A nanobody against an ArsR family regulator

The site on this ArsR family transcriptional regulator from Gammaproteobacteria poses a mixed chemical problem. Hydrophobic helix surfaces lie beside positively charged side chains and exposed backbone, so a binder has to cover greasy patches without stranding polar groups. The binder here is a nanobody, changed trial by trial, with each variant compared against the running best. All structures are computed, and every verdict on binding comes from a prediction of the interface rather than a measurement.

Target sequence: MDNQHTIAIFEALSSVVRLDAFRLLVRMGKEGMVAGEMAKTLTVSPANLSFHLKALTQAGLLAVEQQGRFQRYRANIPVIVERIP

Starting nanobody: EVQLVESGGGLVQAGGSLRLSCAASGSISSILIVGWYRQAPGKQRVVVASINEDGSIDYSNSVKGRFTISRDNAKNTVYLQMNSLKPEDTAVYYCWLLLHTIHLYWGQGTQVTVSS

Computed backbone of the complex, before any changes:
Amino acid sequence: MDNQHTIAIFEALSSVVRLDAFRLLVRMGKEGMVAGEMAKTLTVSPANLSFHLKALTQAGLLAVEQQGRFQRYRANIPVIVERIP
Amino acid sequence: EVQLVESGGGLVQAGGSLRLSCAASGSISSILIVGWYRQAPGKQRVVVASINEDGSIDYSNSVKGRFTISRDNAKNTVYLQMNSLKPEDTAVYYCWLLLHTIHLYWGQGTQVTVSS
Repeated sequence: MDNQHTIAIFEALSSVVRLDAFRLLVRMGKEGMVAGEMAKTLTVSPANLSFHLKALTQAGLLAVEQQGRFQRYRANIPVIVERIP
Repeated sequence: EVQLVESGGGLVQAGGSLRLSCAASGSISSILIVGWYRQAPGKQRVVVASINEDGSIDYSNSVKGRFTISRDNAKNTVYLQMNSLKPEDTAVYYCWLLLHTIHLYWGQGTQVTVSS
């Protein structure tokens, strides 16, 4: 993992909302969670959460799957393990 | 501070079985996810199994049906039962865990060698 990728991960996890969203998705395992349910669980507006989920996804920490009109997010565990030297 | 110690590795013939153990000690707060990865010489590390705090389990396709991850919360120990072993499973196996504080820990690994 290069310095650019590492910097993006640190920046993505520097927000309380992003950190809590990431923790929630790791807890949900491979089932993940649709964005609407995440907004309710985290008590944040859907628009605010959408911004943060995009940042986490761009950092490689989340994967997203379209399920009809909903987006389901999952934590990308291999990215975490790649940080092990 | 968390320490992880793997054990149970060794030499086994193809088709055989091994059970790896990972004992966690130290200041263990709430564990978010725990698992195993392996690394063969000259290859990239591969996550082979994980179990989250709610008990949800995931396996890589290469080990599904042959490996079983389990956890004994009373002993702070994670196991990897490896059956129907193949020479391709030869690697150093590491356990790892991620706390709710997003601190990541890993052990020093245990060698598994599968002879044909």

Numbering runs sequentially along each chain and follows no antibody scheme. Every change is in the nanobody, and residues of the regulator are marked as the target's.

Trial 1 changes W to Y at position 96, in CDR3, where the tryptophan lies against target I77 and V81. The modelled interaction gets far weaker, and no reliable pose emerges. Tyrosine's smaller, more polar ring probably covers this hydrophobic patch less well.

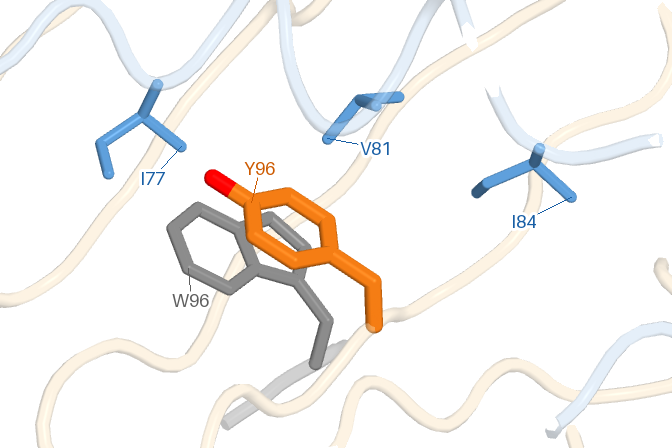
W to Y at position 96 near target I77, V81 and I84, with the old side chain gray, the new one orange and target residues blue. Each close-up shows one of several predicted models, with close polar atoms joined by dashes; some don't hold up in repeat predictions, and the text doesn't count them.

Trial 2 combines S to N at position 56 and D to W at position 58, both in CDR2, with W to I at position 96. S56 has no steady contact, D58 touches target K30, and W96 covers target I77 and V81. The variant is expected to be a much weaker binder and cannot be placed with confidence. Losing the tryptophan is a plausible cause, though not isolated here.

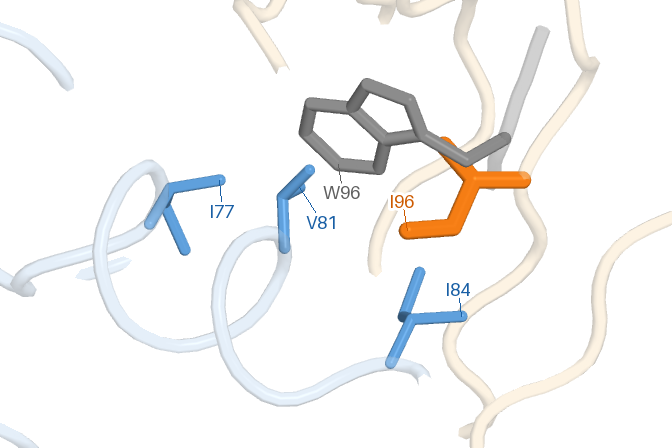
W to I at position 96, with target I77, V81 and I84.

Trial 3 makes L to A at position 32, a CDR1 residue resting on target R23 and V26. Predicted binding is about the same. Alanine only grazes V26, while framework contacts shift from target I84 toward V81 and E82. The leucine's bulk seems dispensable, but the starting design remains the running best.

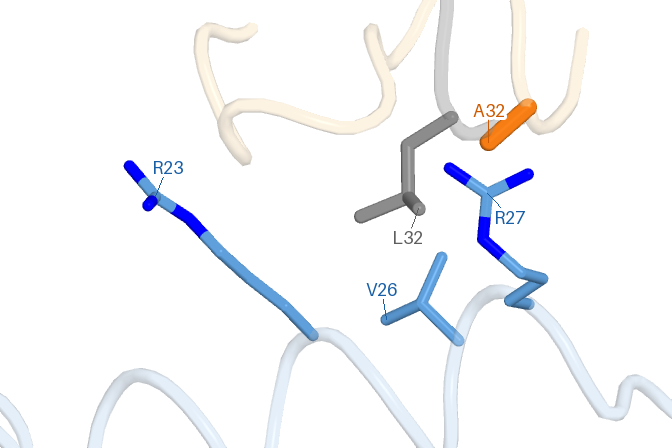
L to A at position 32, with target R23, V26 and R27.

Trial 4 brings L to F at position 32, I to R at position 33 and D to S at position 54. L32 meets target R23 and V26, I33 meets target V26 and I77, and D54 brushes target R27. The modelled interaction weakens sharply, leaving no trustworthy pose. A charge on the hydrophobic patch under position 33 is one suspect among the three changes.

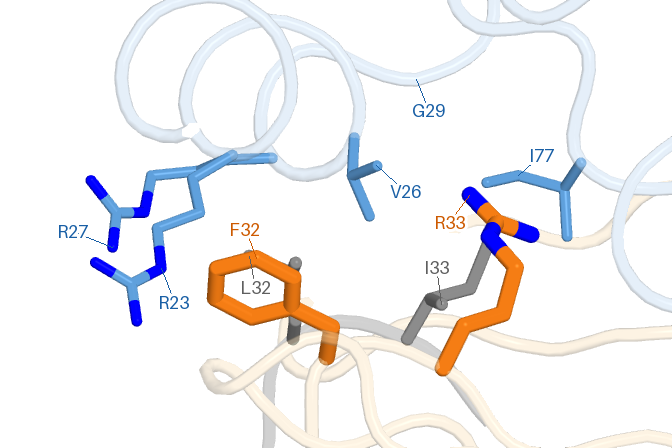
L to F at position 32 and I to R at position 33, with target R23, V26, R27 and I77.

Trial 5 tries I to L at position 57, I to K at position 102 and L to W at position 104. I57 has no steady partner, while in CDR3 I102 sits on target L13, L19 and F22, and L104 on target I80 and I84. A far weaker binder is expected, with no settled pose. Burying lysine or crowding in tryptophan could each be responsible.

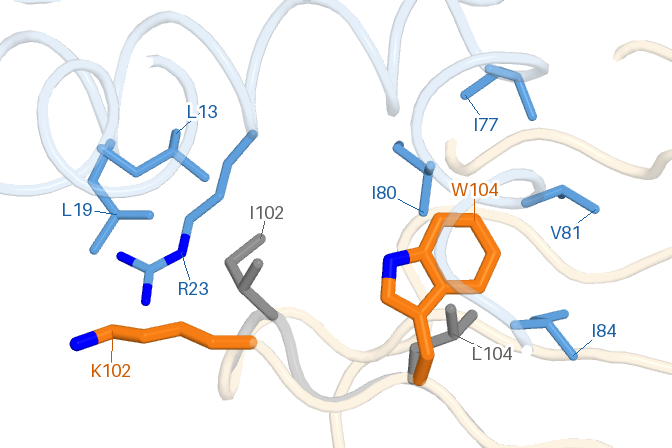
I to K at position 102 and L to W at position 104, overlaid on the earlier pose near target L13, L19, I80 and I84.

Trial 6 changes E to R at position 53, whose glutamate forms a salt bridge with target R27. The modelled interaction becomes much weaker, and the binder finds no convincing placement. The likely reason is that an attractive charge pair turns into two repelling arginines.

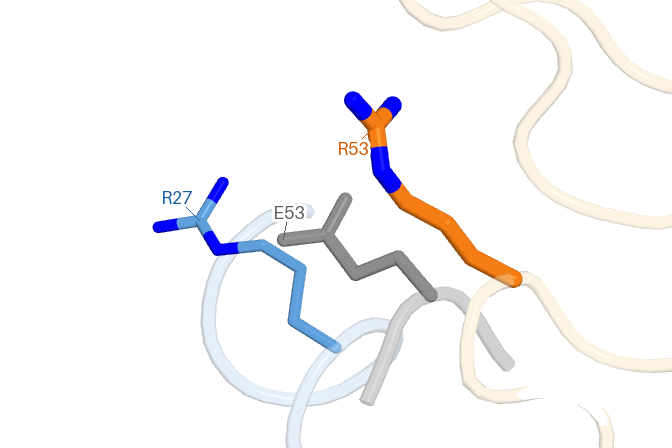
E to R at position 53, with target R27.

Trial 7 makes N to D at position 52, D to S at position 54 and D to Y at position 58. N52 hydrogen-bonds to the backbone of target R27, D54 skims that residue, and D58 touches target K30. Predicted binding falls steeply, with no dependable pose. Aspartate cannot donate a hydrogen bond as asparagine does, which may matter, but two acidic side chains vanish at the same time.

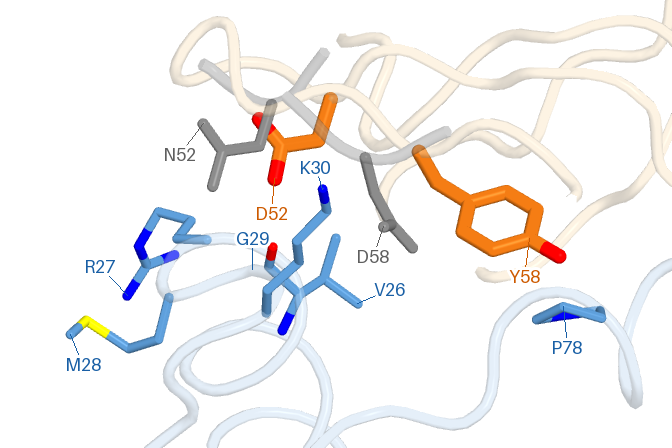
N to D at position 52 and D to Y at position 58, with target V26, R27, G29 and K30.

Trial 8 changes only D to Q at position 58, next to target K30. This is expected to be a weaker binder. Glutamine makes just glancing contact with target G29 and K30, and some framework contacts rearrange. The short, acidic aspartate probably suits the neighboring lysine better.

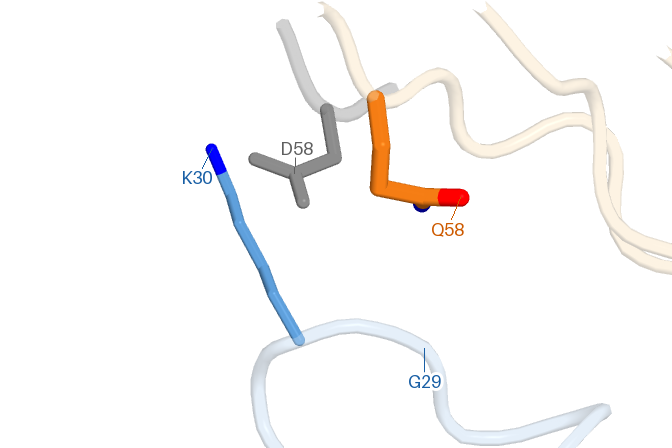
D to Q at position 58, with target G29 and K30.

Trial 9 makes S to D at position 56, where serine has no steady contact. The modelled interaction gets stronger, and this variant becomes the running best. The aspartate touches target G29, hydrogen-bonds to the backbone of target K30 and forms a salt bridge with its side chain. Framework contacts also move from target I84 toward E82. Engaging this target loop from a previously idle position probably explains the gain.

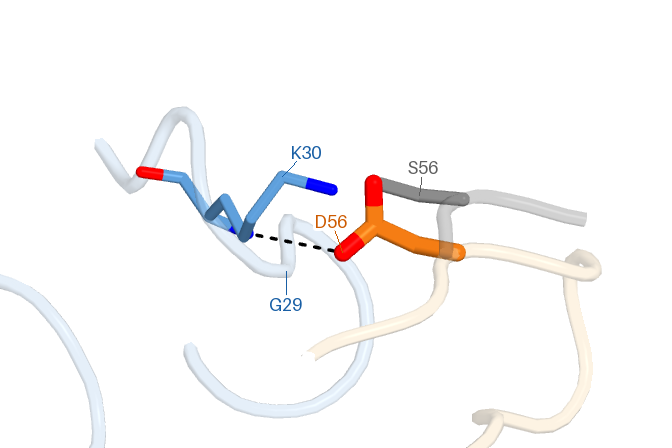
S to D at position 56, with target G29 and K30.

Trial 10 changes I to V at position 33, over target V26 and I77. Predicted strength hardly moves, so the change is not kept. Valine reaches both residues, suggesting that either branched hydrophobic side chain serves.

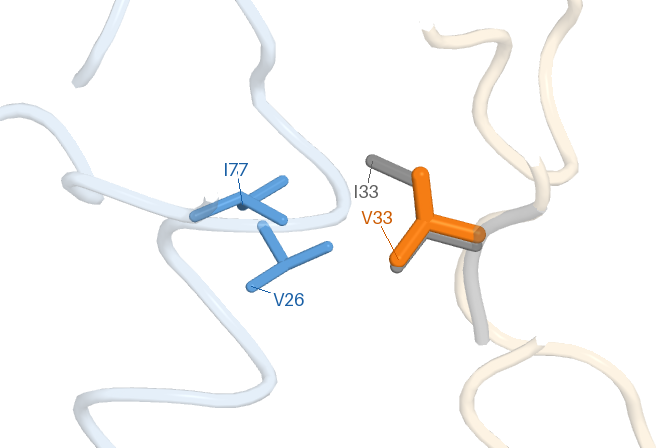
I to V at position 33, with target V26 and I77.

Trial 11 combines I to T at position 57, T to S at position 101 and H to K at position 103. I57 now makes a backbone hydrogen bond to target K30, T101 grazes target R23, and H103 has no steady contact. A stronger binder is expected, and all three changes are carried forward. The new residues keep the same contacts. L104 gains contact with target I80, but it also did so in trial 10 without benefit, so the contacts do not explain the improvement.

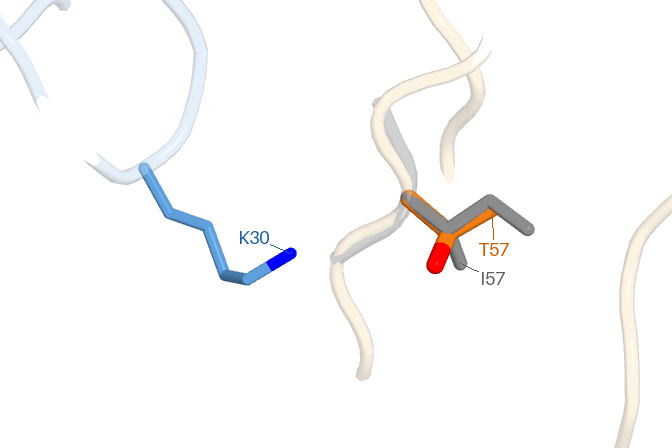
I to T at position 57, with target K30.

Trial 12 makes I to V at position 33, L to I at position 98 and I to S at position 102. The old residues touch target V26 and I77, target I80, and target L19 and F22, respectively. The modelled interaction is far weaker. The pose shifts, with I98 and S102 moving to target I9 and F10, and V33 losing I77. Since valine was tolerated earlier, the CDR3 changes are the likelier cause, perhaps through lost hydrophobic anchoring.

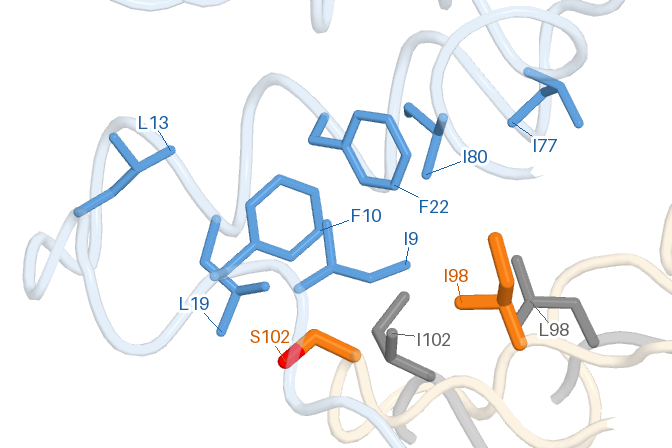
L to I at position 98 and I to S at position 102, with target I9, F10, L19, F22 and I80.

Trial 13 changes L to R at position 98, which rests against target I80. The variant is expected to be a much weaker binder, and its pose is unresolved. A long, charged side chain probably fits poorly on this nonpolar surface.

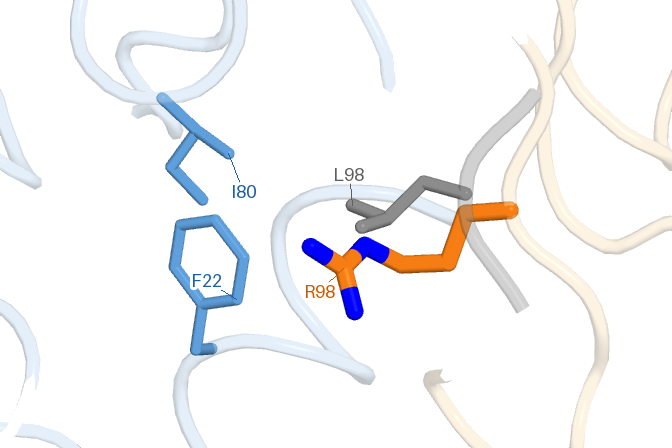
L to R at position 98, overlaid on the earlier pose near target F22 and I80.

Trial 14 tries N to D at position 52, D to Y at position 56 and S to I at position 101. N52 bonds to the backbone of target V26 and R27, D56 engages target G29 and K30, and S101 brushes target R23. The modelled interaction gets far weaker, without a credible pose. Aspartate at 52 recurs from trial 7, which casts suspicion on it, though it is never tested alone.

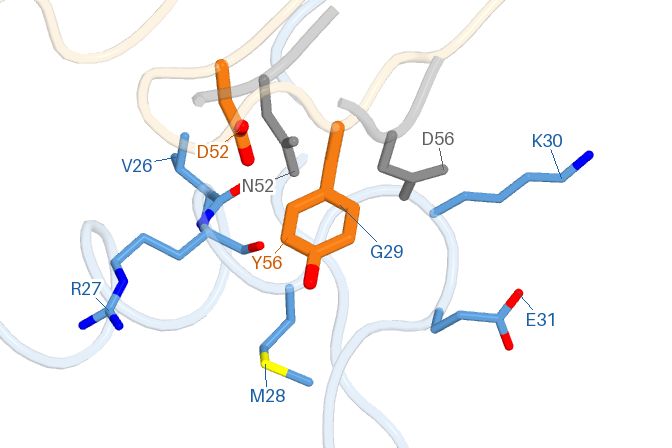
N to D at position 52 and D to Y at position 56, with target V26, R27, G29 and K30.

Trial 15 brings E to W at position 53, D to V at position 54 and H to W at position 100. Both acids form salt bridges with target R27, and the H100 backbone bonds to target R23. A weaker binder is expected. W53 lies against target V26 and R27, V54 against R27, and W100 keeps its backbone bond while leaning on R23. The added nonpolar contact apparently fails to repay the lost salt bridges.

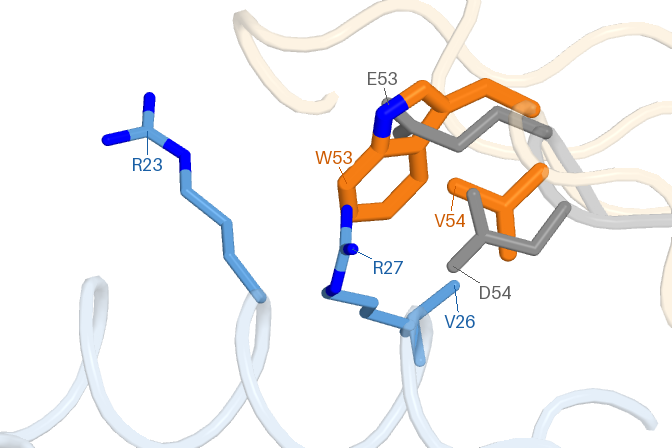
E to W at position 53 and D to V at position 54, with target R23, V26 and R27.

Trial 16 makes L to V at position 98, I to L at position 102 and L to Y at position 104. L98 touches target I80, I102 target L19 and F22, and L104 target I80 and V81. Predicted binding drops greatly. L102 keeps its partners and adds target L13, but V98 loses steady contact and Y104 moves to target V81 and I84. Leaving I80 uncovered may be the cost.

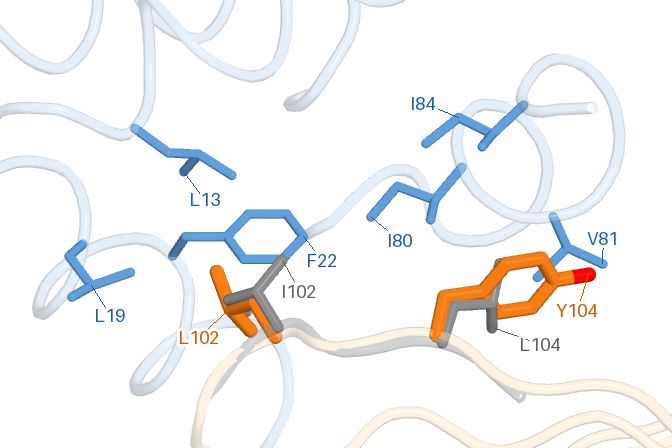
I to L at position 102 and L to Y at position 104, with target L13, L19, F22, I80, V81 and I84.

Trial 17 combines L to S at position 32, D to N at position 56 and L to P at position 104. The old residues meet target R23 and V26, target G29 and K30, and target I80 and V81, respectively. The modelled interaction becomes much weaker. All three replacements only skim the target, and T57 loses its bond to K30. Proline may distort CDR3 as well as removing hydrophobic cover, but the effects cannot be separated.

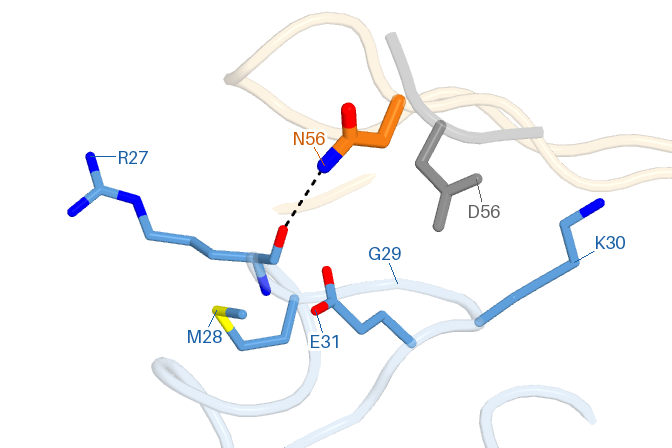
D to N at position 56, with target R27, M28, G29 and K30.

Trial 18 changes D to F at position 56, where aspartate touches target G29 and makes a hydrogen bond and salt bridge with target K30. Expected binding is essentially unchanged, and aspartate stays. Phenylalanine keeps the G29 contact, although the bonds from positions 56 and 57 to K30 disappear. The salt bridge thus seems replaceable, perhaps by the ring's broader surface.

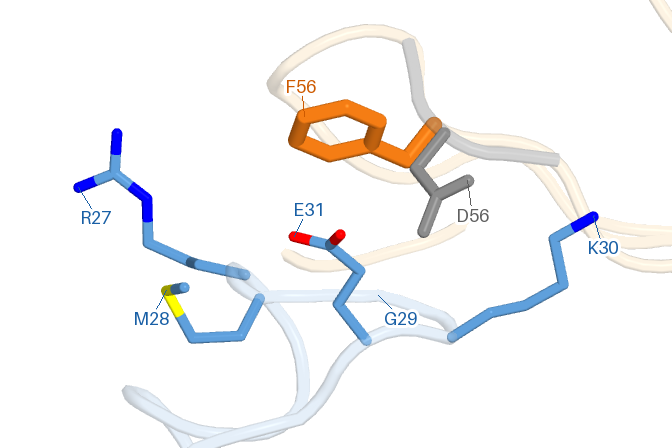
D to F at position 56, with target G29 and K30.

Trial 19 makes T to K at position 57, whose backbone bonds to target K30. The modelled interaction holds about level, so threonine is retained. Lysine keeps the same bond, as might be expected of a contact made by the main chain.

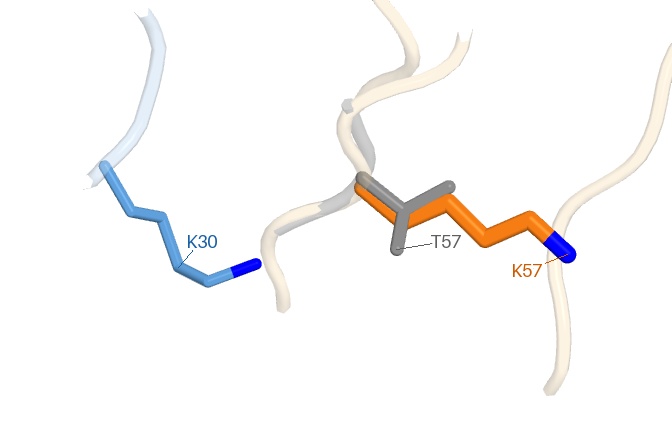
T to K at position 57, with target K30.

The best design overall comes from trial 11. It carries D56, T57, S101 and K103, has a confidently predicted interface, and is expected to be a far stronger binder than the start.

Final nanobody: EVQLVESGGGLVQAGGSLRLSCAASGSISSILIVGWYRQAPGKQRVVVASINEDGDTDYSNSVKGRFTISRDNAKNTVYLQMNSLKPEDTAVYYCWLLLHSIKLYWGQGTQVTVSS

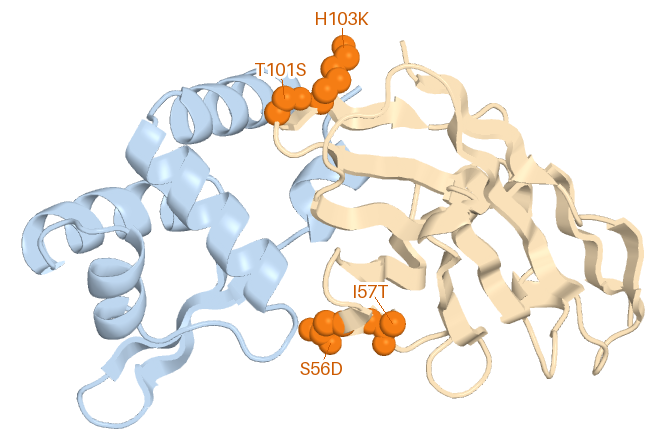
The final complex, with the target pale blue, the binder pale orange and side chains that differ from the start as orange spheres.

The predictions favor a binder that meets this target's hydrophobic helices with CDR3 and its basic patch with CDR2. Binder W96 belongs over target I77 and V81, leucines at 98 and 104 over target I80, and an aliphatic residue at 102 over target L19 and F22, though the evidence for 102 and 104 comes from combined changes. Isoleucine or valine suits position 33, while framework Y37, R45, V47 and W106 meet the target's C-terminal stretch.

On the polar side, the models favor acids at binder positions 53 and 54 facing target R27, aspartate at 58 near target K30 and, more tentatively, asparagine at 52 for backbone hydrogen bonds. Position 56 does best reaching target G29, with aspartate or phenylalanine, and positions 32 and 57 allow some latitude. The predictions argue against replacing W96, putting charge on the hydrophobic patches, or setting a positive side chain opposite target R27.